# Side-chain swaps in a minibinder for 7-cyano-7-deazaguanine synthase

Our target is a bacterial 7-cyano-7-deazaguanine synthase.

Target sequence: MQKSSYEKKVLLYSGGMDSWLIDKIWKPDVKLYVDMGTKYSQEEIKRLPADVVVEKLDLSKWEREDKIIPLRNMYLIGIATNYGNEICLGATAGDRVLDKSPVFADIYEQLLNYLYQKQHWTEERKIKINLDFKRYTKAELVRAFIAQGGDMDEAFSSSFSCYTPEHGKECWSCKPCFRKFIAFALNGYPFTEDIIDRNVSYIRKEIFPLIESGTYGRKQEEDEIMQVLSFYK

Starting binder: MSAAEIVVISKLDFLAKTNPELAKELIKVFKEQGFSSEGVQKEFERVLDSMPKSEKENRRIFKMLIYLLQSFDKEELKRIIKYIS

The two are predicted to dock like this:
């Protein structure tokens, strides 16, 4: 897969709605999934778009019980440098691990740029770790996609991340479903009464306690939830 | 054209098709308010308040429109009226 030029944009593709939207908005030259040998990686690979490049780096020995792989993004970015100079992580808002932070990106860029100075095996390369999408909520990603002329119905059908599907359909009563509901409702998607009722019930039962205790997440995401609820009063 | 403009046009188009008298009112509101985002929002709130509670779908669409319009400037509103005219 090595080309003569590394002037390419690489998206570290995670397979979710965020990765799908970022691909359409940012238009990377390469979409890269790194198979880390986790329990579910083979099922994730089956669902990837056909044009996603798959690389293997078995890190499963180091996977913790809470599913964290230490230094995960450091390894992923390291592999991604083999595909291009500008690298974007495919998902973002709500992650609080240090190996996605702006400070990490700055330090790691300096390290990679030092290691990619001109020498006998490489041309001089300037690595950029693009965190532009880290500040976006899912609703803002959907909005950016439509702004470029994207079809909201296509974006809606682009992912199926439901934890507890019912007869192959989204349950609208789990965390991934709720997040998708908020993102599309803020963009005016016309949900049925049943889906509205399920998500509102989930929010009241599972999300309000976290918001009230101050443990949910970013204030912007809380404001989005409250705005959506106001549509359906 | 922005994402918000596309969504607003879609919602206005739906309202106009399902309620033709509303289509006339929408065009009038934009023009009467001089394409002022604040003025258009205020008139949409008045329409929402006068709308029967039984019109759930139209009421929701108006709530969404009021939300989306708060970020619009005069030139964006002018583009919208051109599209729905």
């Amino acid at each position: 897969m090595q080309k003569s030029s590394y002037e390419k944009k690489v998206l570290l593709y995670s397979g979710g709605m965020d990765s799908w939207l970022i691909d359409k908005i940012w238009k990377p030259d390469v979409k890269l999934y790194v198979d880390m040998g986790t329990k579910y990686s083979q099922e994730e690979i089956k669902r990837l778009p056909a044009d996603v490049v798959v690389e293997k780096l078995d890190l499963s020995k180091w996977e913790r019980e809470d599913k964290i792989i230490p230094l995960r993004n450091m390894y992923l970015i390291g592999i991604a440098t083999n595909y291009g100079n500008e690298i974007c992580l495919g998902a973002t808002a709500g992650d609080r691990v240090l190996d996605k932070s702006p400070v990490f990106a700055d330090i790691y860029e300096q390290l990679l740029n030092y290691l990619y100075q001109k020498q006998h095996w490489t041309e001089e390369r300037k690595i950029k770790i693009n965190l532009d999408f880290k500040r976006y909520t899912k609703a803002e990603l959907v909005r950016a996609f439509i702004a470029q002329g994207g079809d909201m119905d296509e974006a809606f059908s682009s992912s199926f991340s439901c934890y507890t599907p019912e007869h192959g359909k989204e349950c609208w009563s789990c965390k991934p479903c709720f997040r998708k509901f908020i993102a599309f409702a803020l963009n005016g998607y016309p949900f049925t009464e049943d889906i509205i009722d399920r998500n509102v019930s989930y929010i009241r039962k599972e999300i309000f306690p976290l918001i009230e205790s101050g443990t949910y997440g970013r204030k912007q995401e809380e404001d989005e939830i409250m705005q959506v609820l106001s549509f359906y009063k | 054209m922005s994402a918000a403009e596309i969504v607003v046009i879609s919602k206005l188009d739906f309202l106009a098709k399902t309620n033709p008298e509303l289509a006339k009112e929408l065009i009038k509101v934009f023009k009467e308010q001089g394409f002022s985002s604040e003025g258009v929002q205020k008139e949409f709130e008045r329409v929402l308040d006068s709308m029967p509670k039984s019109e759930k779908e139209n009421r929701r669409i108006f709530k969404m429109l009021i939300y989306l319009l708060q970020s619009f400037d005069k030139e964006e509103l002018k583009r919208i009226i051109k599209y729905i005219s």

Every structure and every effect on binding we discuss is a computer prediction, and none is a measurement.

## Lysine 56 to leucine

Judged against the running best, for now the starting binder, swapping lysine 56 to leucine confers diminished predicted binding. Lys56, on the binder's fourth helix, only grazes the target's Glu193, yet with leucine the binder has no reliable placement. Perhaps a positive charge near that carboxylate helps even without close contact. We keep lysine.

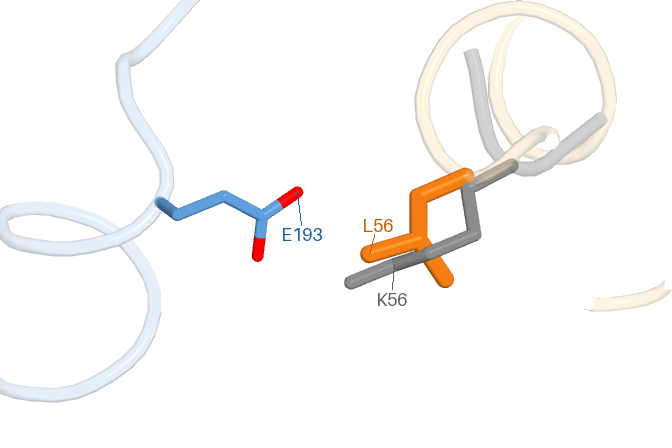
Lysine 56 to leucine near the target's Glu193, with the old side chain gray, the new one orange and target residues blue. Only one of the repeated predictions is pictured each time, with dashes for its possible hydrogen bonds; the description keeps to bonds found in a majority of the models.

## Valine 7 to isoleucine

When valine 7 to isoleucine is introduced into the running best, predicted binding improves. Val7, on the first helix, just brushes the target's Ile146 and Asn187. Isoleucine rests properly against Asn187, so its extra carbon probably closes a small gap. Although the binder's Met64 loses touch with the target's Tyr232, this variant becomes the running best.

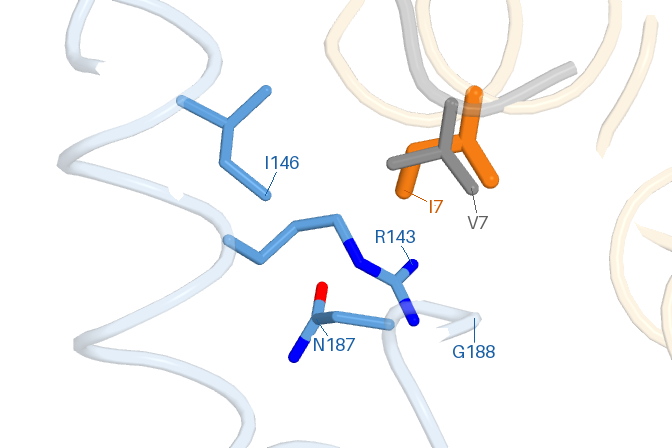
Valine 7 to isoleucine, with the target's Arg143, Ile146, Asn187 and Gly188.

## Tyrosine 67 to phenylalanine

The tyrosine 67 to phenylalanine variant looks, in the model, like a far worse binder than the running best. Tyr67, on the fourth helix, lies against the target's Leu186, Gln227 and Phe231. Remove just its hydroxyl, and no convincing binding arrangement remains. That polar tip may suit the neighboring glutamine, but we see no hydrogen bond to explain so large a loss. Tyrosine stays.

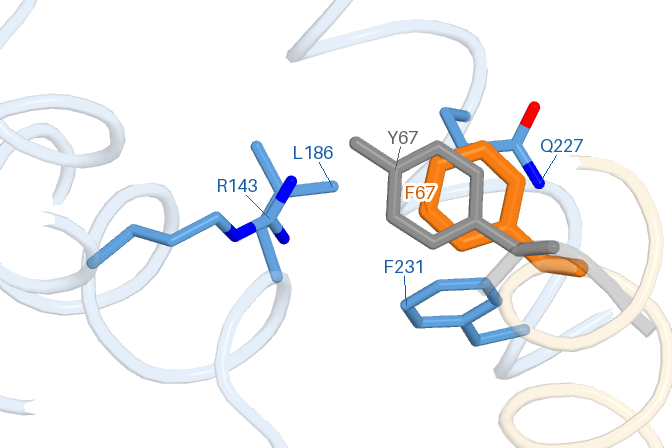
Tyrosine 67 to phenylalanine, with the target's Arg143, Leu186, Gln227 and Phe231.

## Lysine 63 to tryptophan

Grafting lysine 63 to tryptophan onto the running best greatly loosens its predicted grip. Lys63, also on the fourth helix, leans on the target's Phe231 and hydrogen-bonds to the backbone of Ser230. With tryptophan, the binder's position becomes uncertain. A rigid, bulky ring presumably cannot stand in for a flexible chain with a charged tip, and we leave this swap behind.

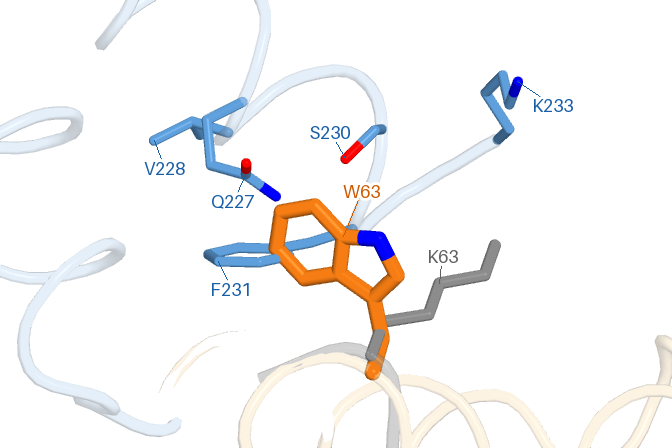
Lysine 63 to tryptophan, overlaid on the earlier pose, with the target's Gln227, Val228, Ser230, Phe231 and Lys233.

## Alanine 3 to proline

The predicted consequence of changing alanine 3 to proline is weakened binding. Ala3, near the start of the first helix, nestles against the target's Arg143, Ile146 and Ala147. Proline makes no lasting contact with the target. Its ring constrains the backbone and may reshape this end of the helix. We retain alanine.

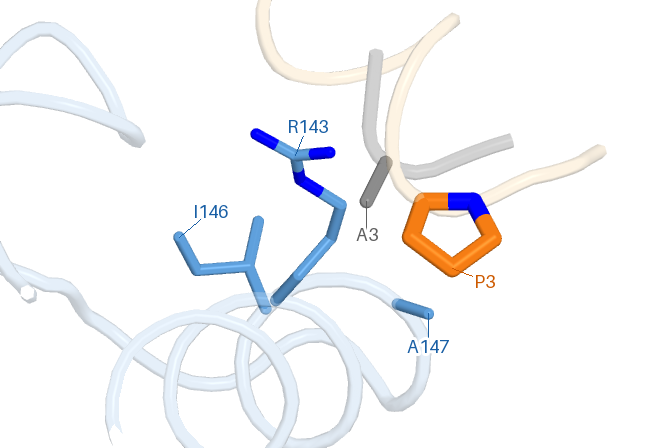
Alanine 3 to proline, with the target's Arg143, Ile146 and Ala147.

## Isoleucine 7 to leucine

With isoleucine 7 changed to leucine, the binder is predicted to roughly match the running best. Leucine keeps the contact with the target's Asn187 and adds Arg143 and Ile146, while the binder's Met64 picks up Leu186 and Asn187. Notice that more contacts need not mean a better design. Either isomer seems to fill this space adequately, and isoleucine stays.

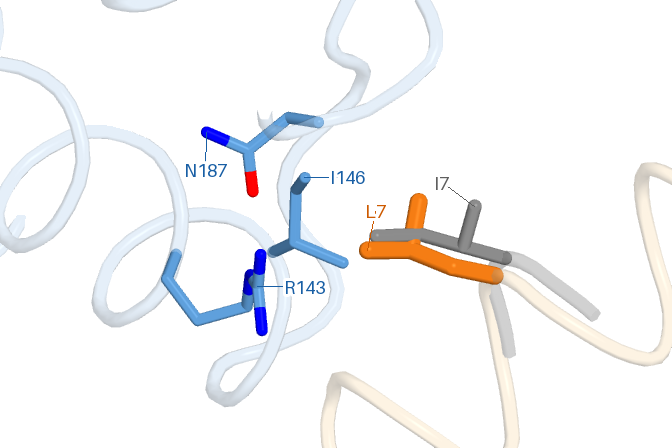
Isoleucine 7 to leucine, with the target's Arg143, Ile146 and Asn187.

## Lysine 63 to leucine

Judged against the running best, lysine 63 to leucine confers diminished binding in the prediction. The binder docks differently, with Leu63 against the target's Pro102, Lys134 and Arg135, instead of Ser230 and Phe231. Leucine has no side-chain hydrogen-bond donor, so as with tryptophan, losing lysine's long, charged reach may be the trouble. We keep Lys63.

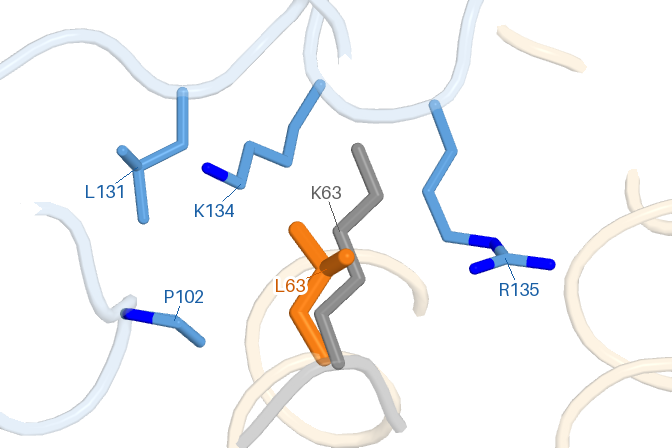
Lysine 63 to leucine, with the old binder overlaid on the new pose and the target's Pro102, Leu131, Lys134 and Arg135.

## Isoleucine 6 to tyrosine and lysine 63 to threonine

When isoleucine 6 to tyrosine and lysine 63 to threonine are introduced together, predicted binding is sharply weakened. Ile6, on the first helix, normally sits against the target's Ile146, and Lys63 reaches Ser230 and Phe231. The variant has no dependable pose. Tyrosine may crowd the first site and threonine may fall short of the second, but this step cannot separate them. Neither goes forward.

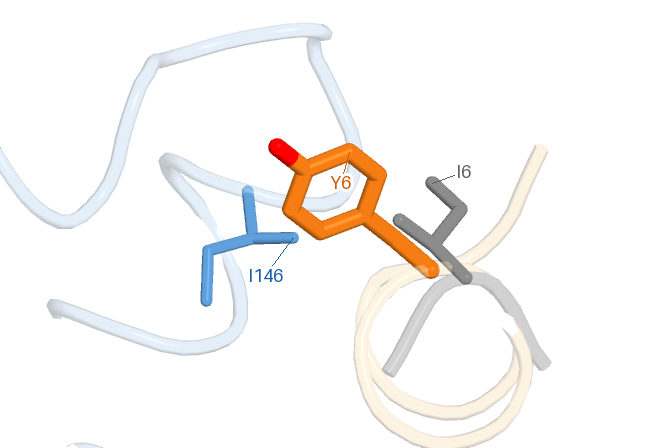
Isoleucine 6 to tyrosine, overlaid on the earlier pose, with the target's Ile146.

## Tyrosine 67 to serine and leucine 68 to valine

The variant combining tyrosine 67 to serine with leucine 68 to valine looks like a much worse binder in the model. Serine removes the ring that meets the target's Leu186, Gln227 and Phe231, while valine shortens a neighbor that only skims Arg143 and Leu186. No trustworthy complex emerges. Since phenylalanine also fares badly at 67, we may suspect that the whole tyrosine matters, though valine could share the blame. We drop both.

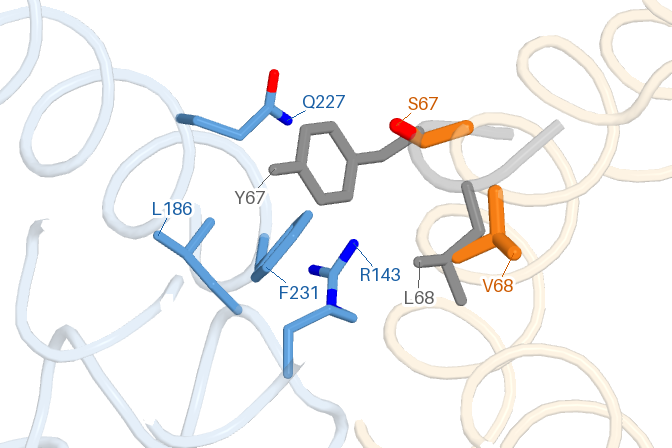
Tyrosine 67 to serine and leucine 68 to valine, overlaid on the earlier pose, with the target's Arg143, Leu186, Gln227 and Phe231.

## Lysine 11 to aspartate

Grafting lysine 11 to aspartate onto the running best is predicted to loosen its grip severely. Lys11, on the first helix, touches the target's loop residue Gly188 and hydrogen-bonds to its backbone. Aspartate is shorter, negative and unable to donate that bond, which may be why the binder finds no settled position. Lysine remains.

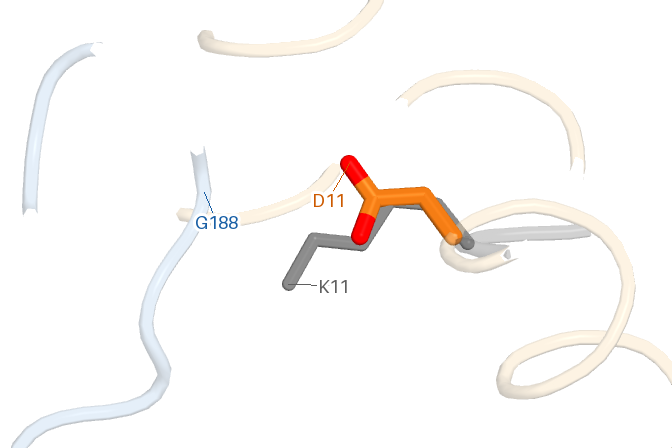
Lysine 11 to aspartate, overlaid on the earlier pose, with the target's Gly188.

## Arginine 60 to isoleucine

Changing arginine 60 to isoleucine has the predicted consequence of strengthened binding. Arg60, on the fourth helix, forms a salt bridge with the target's Glu193 and lies against Tyr232. Isoleucine gives up the bridge and keeps the tyrosine contact, which a compact hydrophobic group may serve better. In this variant the binder's Lys56 pairs with Glu193, possibly making up for the lost bridge. This is our new running best.

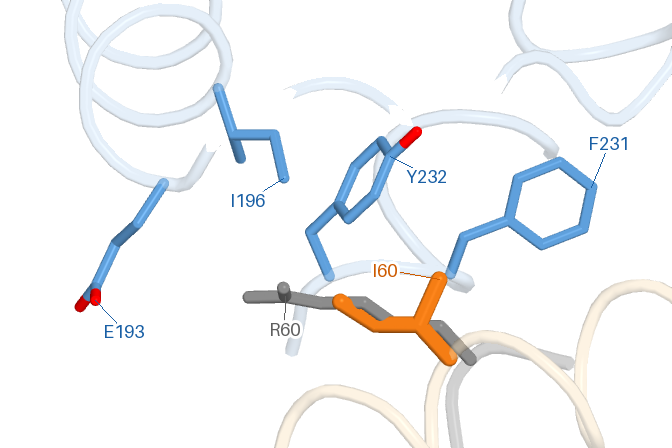
Arginine 60 to isoleucine, with the target's Glu193, Ile196, Phe231 and Tyr232.

## Lysine 11 to leucine and lysine 31 to isoleucine

With lysine 11 changed to leucine and lysine 31 to isoleucine, the binder is expected to underperform the running best badly. Its placement becomes unreliable. Lys31, on the second helix, has no consistent target contact, whereas Lys11 bonds to the backbone of the target's Gly188. Leucine, like aspartate, cannot make that bond, so it is the likelier cause, though this step does not isolate it. Both lysines stay.

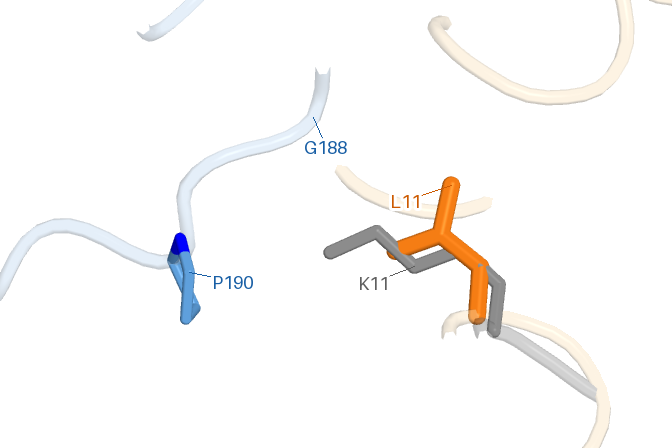
Lysine 11 to leucine, overlaid on the earlier pose, with the target's Gly188 and Pro190.

## Isoleucine 60 to leucine

Judged against the running best, isoleucine 60 to leucine confers greatly diminished predicted binding. Ile60 sits against the target's Tyr232, but with leucine no credible pose appears. The same exchange is neutral at position 7. Here the location of the branch may matter, although the contacts don't tell us why. We keep isoleucine.

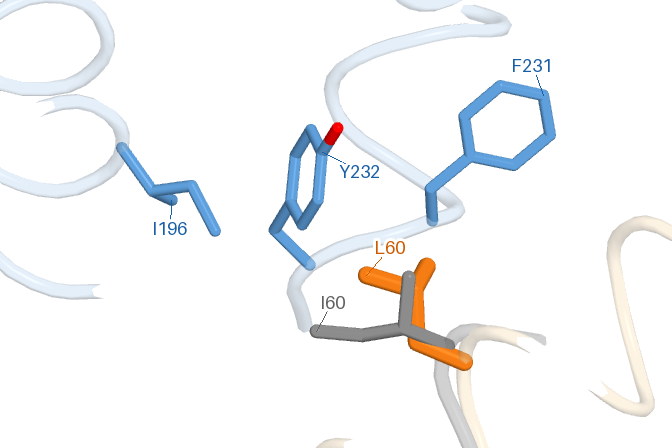
Isoleucine 60 to leucine, overlaid on the earlier pose, with the target's Ile196, Phe231 and Tyr232.

## Lysine 56 to arginine and lysine 63 to arginine

When lysine 56 to arginine and lysine 63 to arginine enter the running best together, modelled binding improves. Arg56 preserves the salt bridge to the target's Glu193, presses against that residue and adds a hydrogen bond to the backbone of Tyr232.

Lys63, by now, touches the target's Phe231 and bonds to the backbone of Lys233. Arg63 does likewise and also lies along Lys233, despite their like charges. Arginine's longer reach and broad hydrogen-bonding tip plausibly help, but we cannot credit either swap alone. Both pass into the running best.

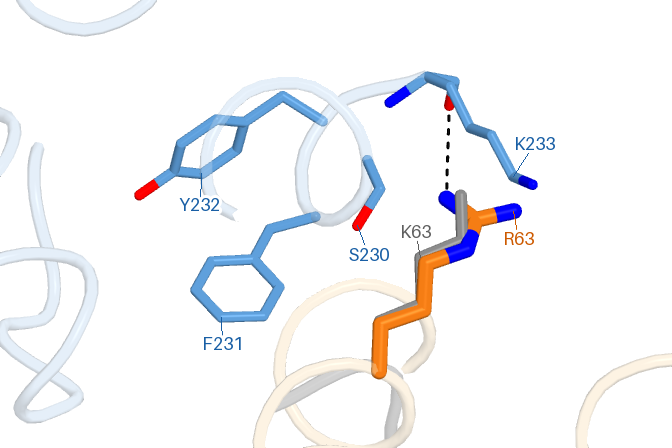
Lysine 63 to arginine, with the target's Ser230, Phe231, Tyr232 and Lys233.

## Lysine 11 to leucine and tyrosine 67 to phenylalanine

The variant with lysine 11 to leucine and tyrosine 67 to phenylalanine looks, by prediction, like a far worse binder than the running best. The pose changes: position 11 leaves the target's Gly188 for Arg143, and position 67 leaves Leu186, Gln227 and Phe231 for Arg135 and Tyr136. Each swap removes a polar tip, and either could unseat the binder. We adopt neither.

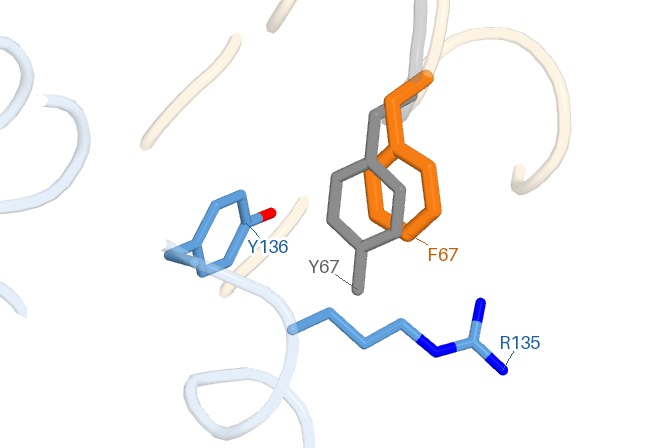
Tyrosine 67 to phenylalanine, with the old binder overlaid on the new pose and the target's Arg135 and Tyr136.

## What this target wants

Our best design carries valine 7 to isoleucine, arginine 60 to isoleucine, and lysines 56 and 63 to arginine. Its interface is confidently modelled, and its predicted binding is far better than the starting binder's.

Final binder: MSAAEIIVISKLDFLAKTNPELAKELIKVFKEQGFSSEGVQKEFERVLDSMPKSERENRIIFRMLIYLLQSFDKEELKRIIKYIS

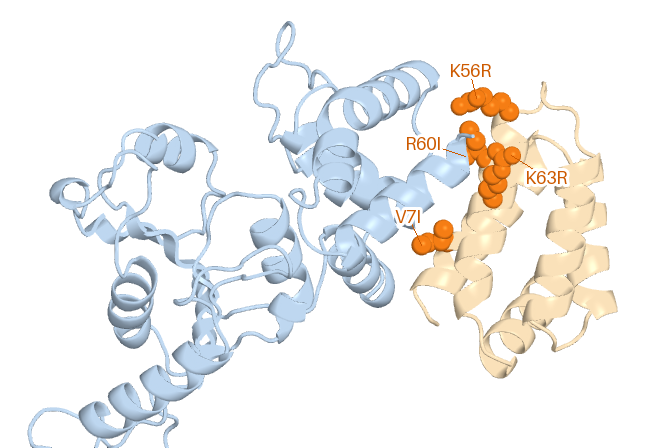
The final complex, with the target pale blue, the binder pale orange and side chains that differ from the start as orange spheres.

The binder's first and fourth helices carry the interface. On the first, the predictions favor a small alanine at 3 and isoleucine at 6 against the target's Ile146, isoleucine or leucine at 7 against Asn187, and lysine at 11 to reach the backbone of Gly188.

On the fourth, they favor long, positive side chains at 56 and 63, best as a pair of arginines, to engage the target's Glu193 and the backbone of Tyr232 and Lys233. They prefer isoleucine at 60 against Tyr232, and tyrosine, hydroxyl included, at 67 against Leu186, Gln227 and Phe231. The binder's Met64, never varied, touches the target's Gly188 and Phe231.

They discourage proline at 3 and giving up the positive charge at 11, 56 or 63. They also warn against two swaps that look harmless: leucine at 60 and phenylalanine at 67.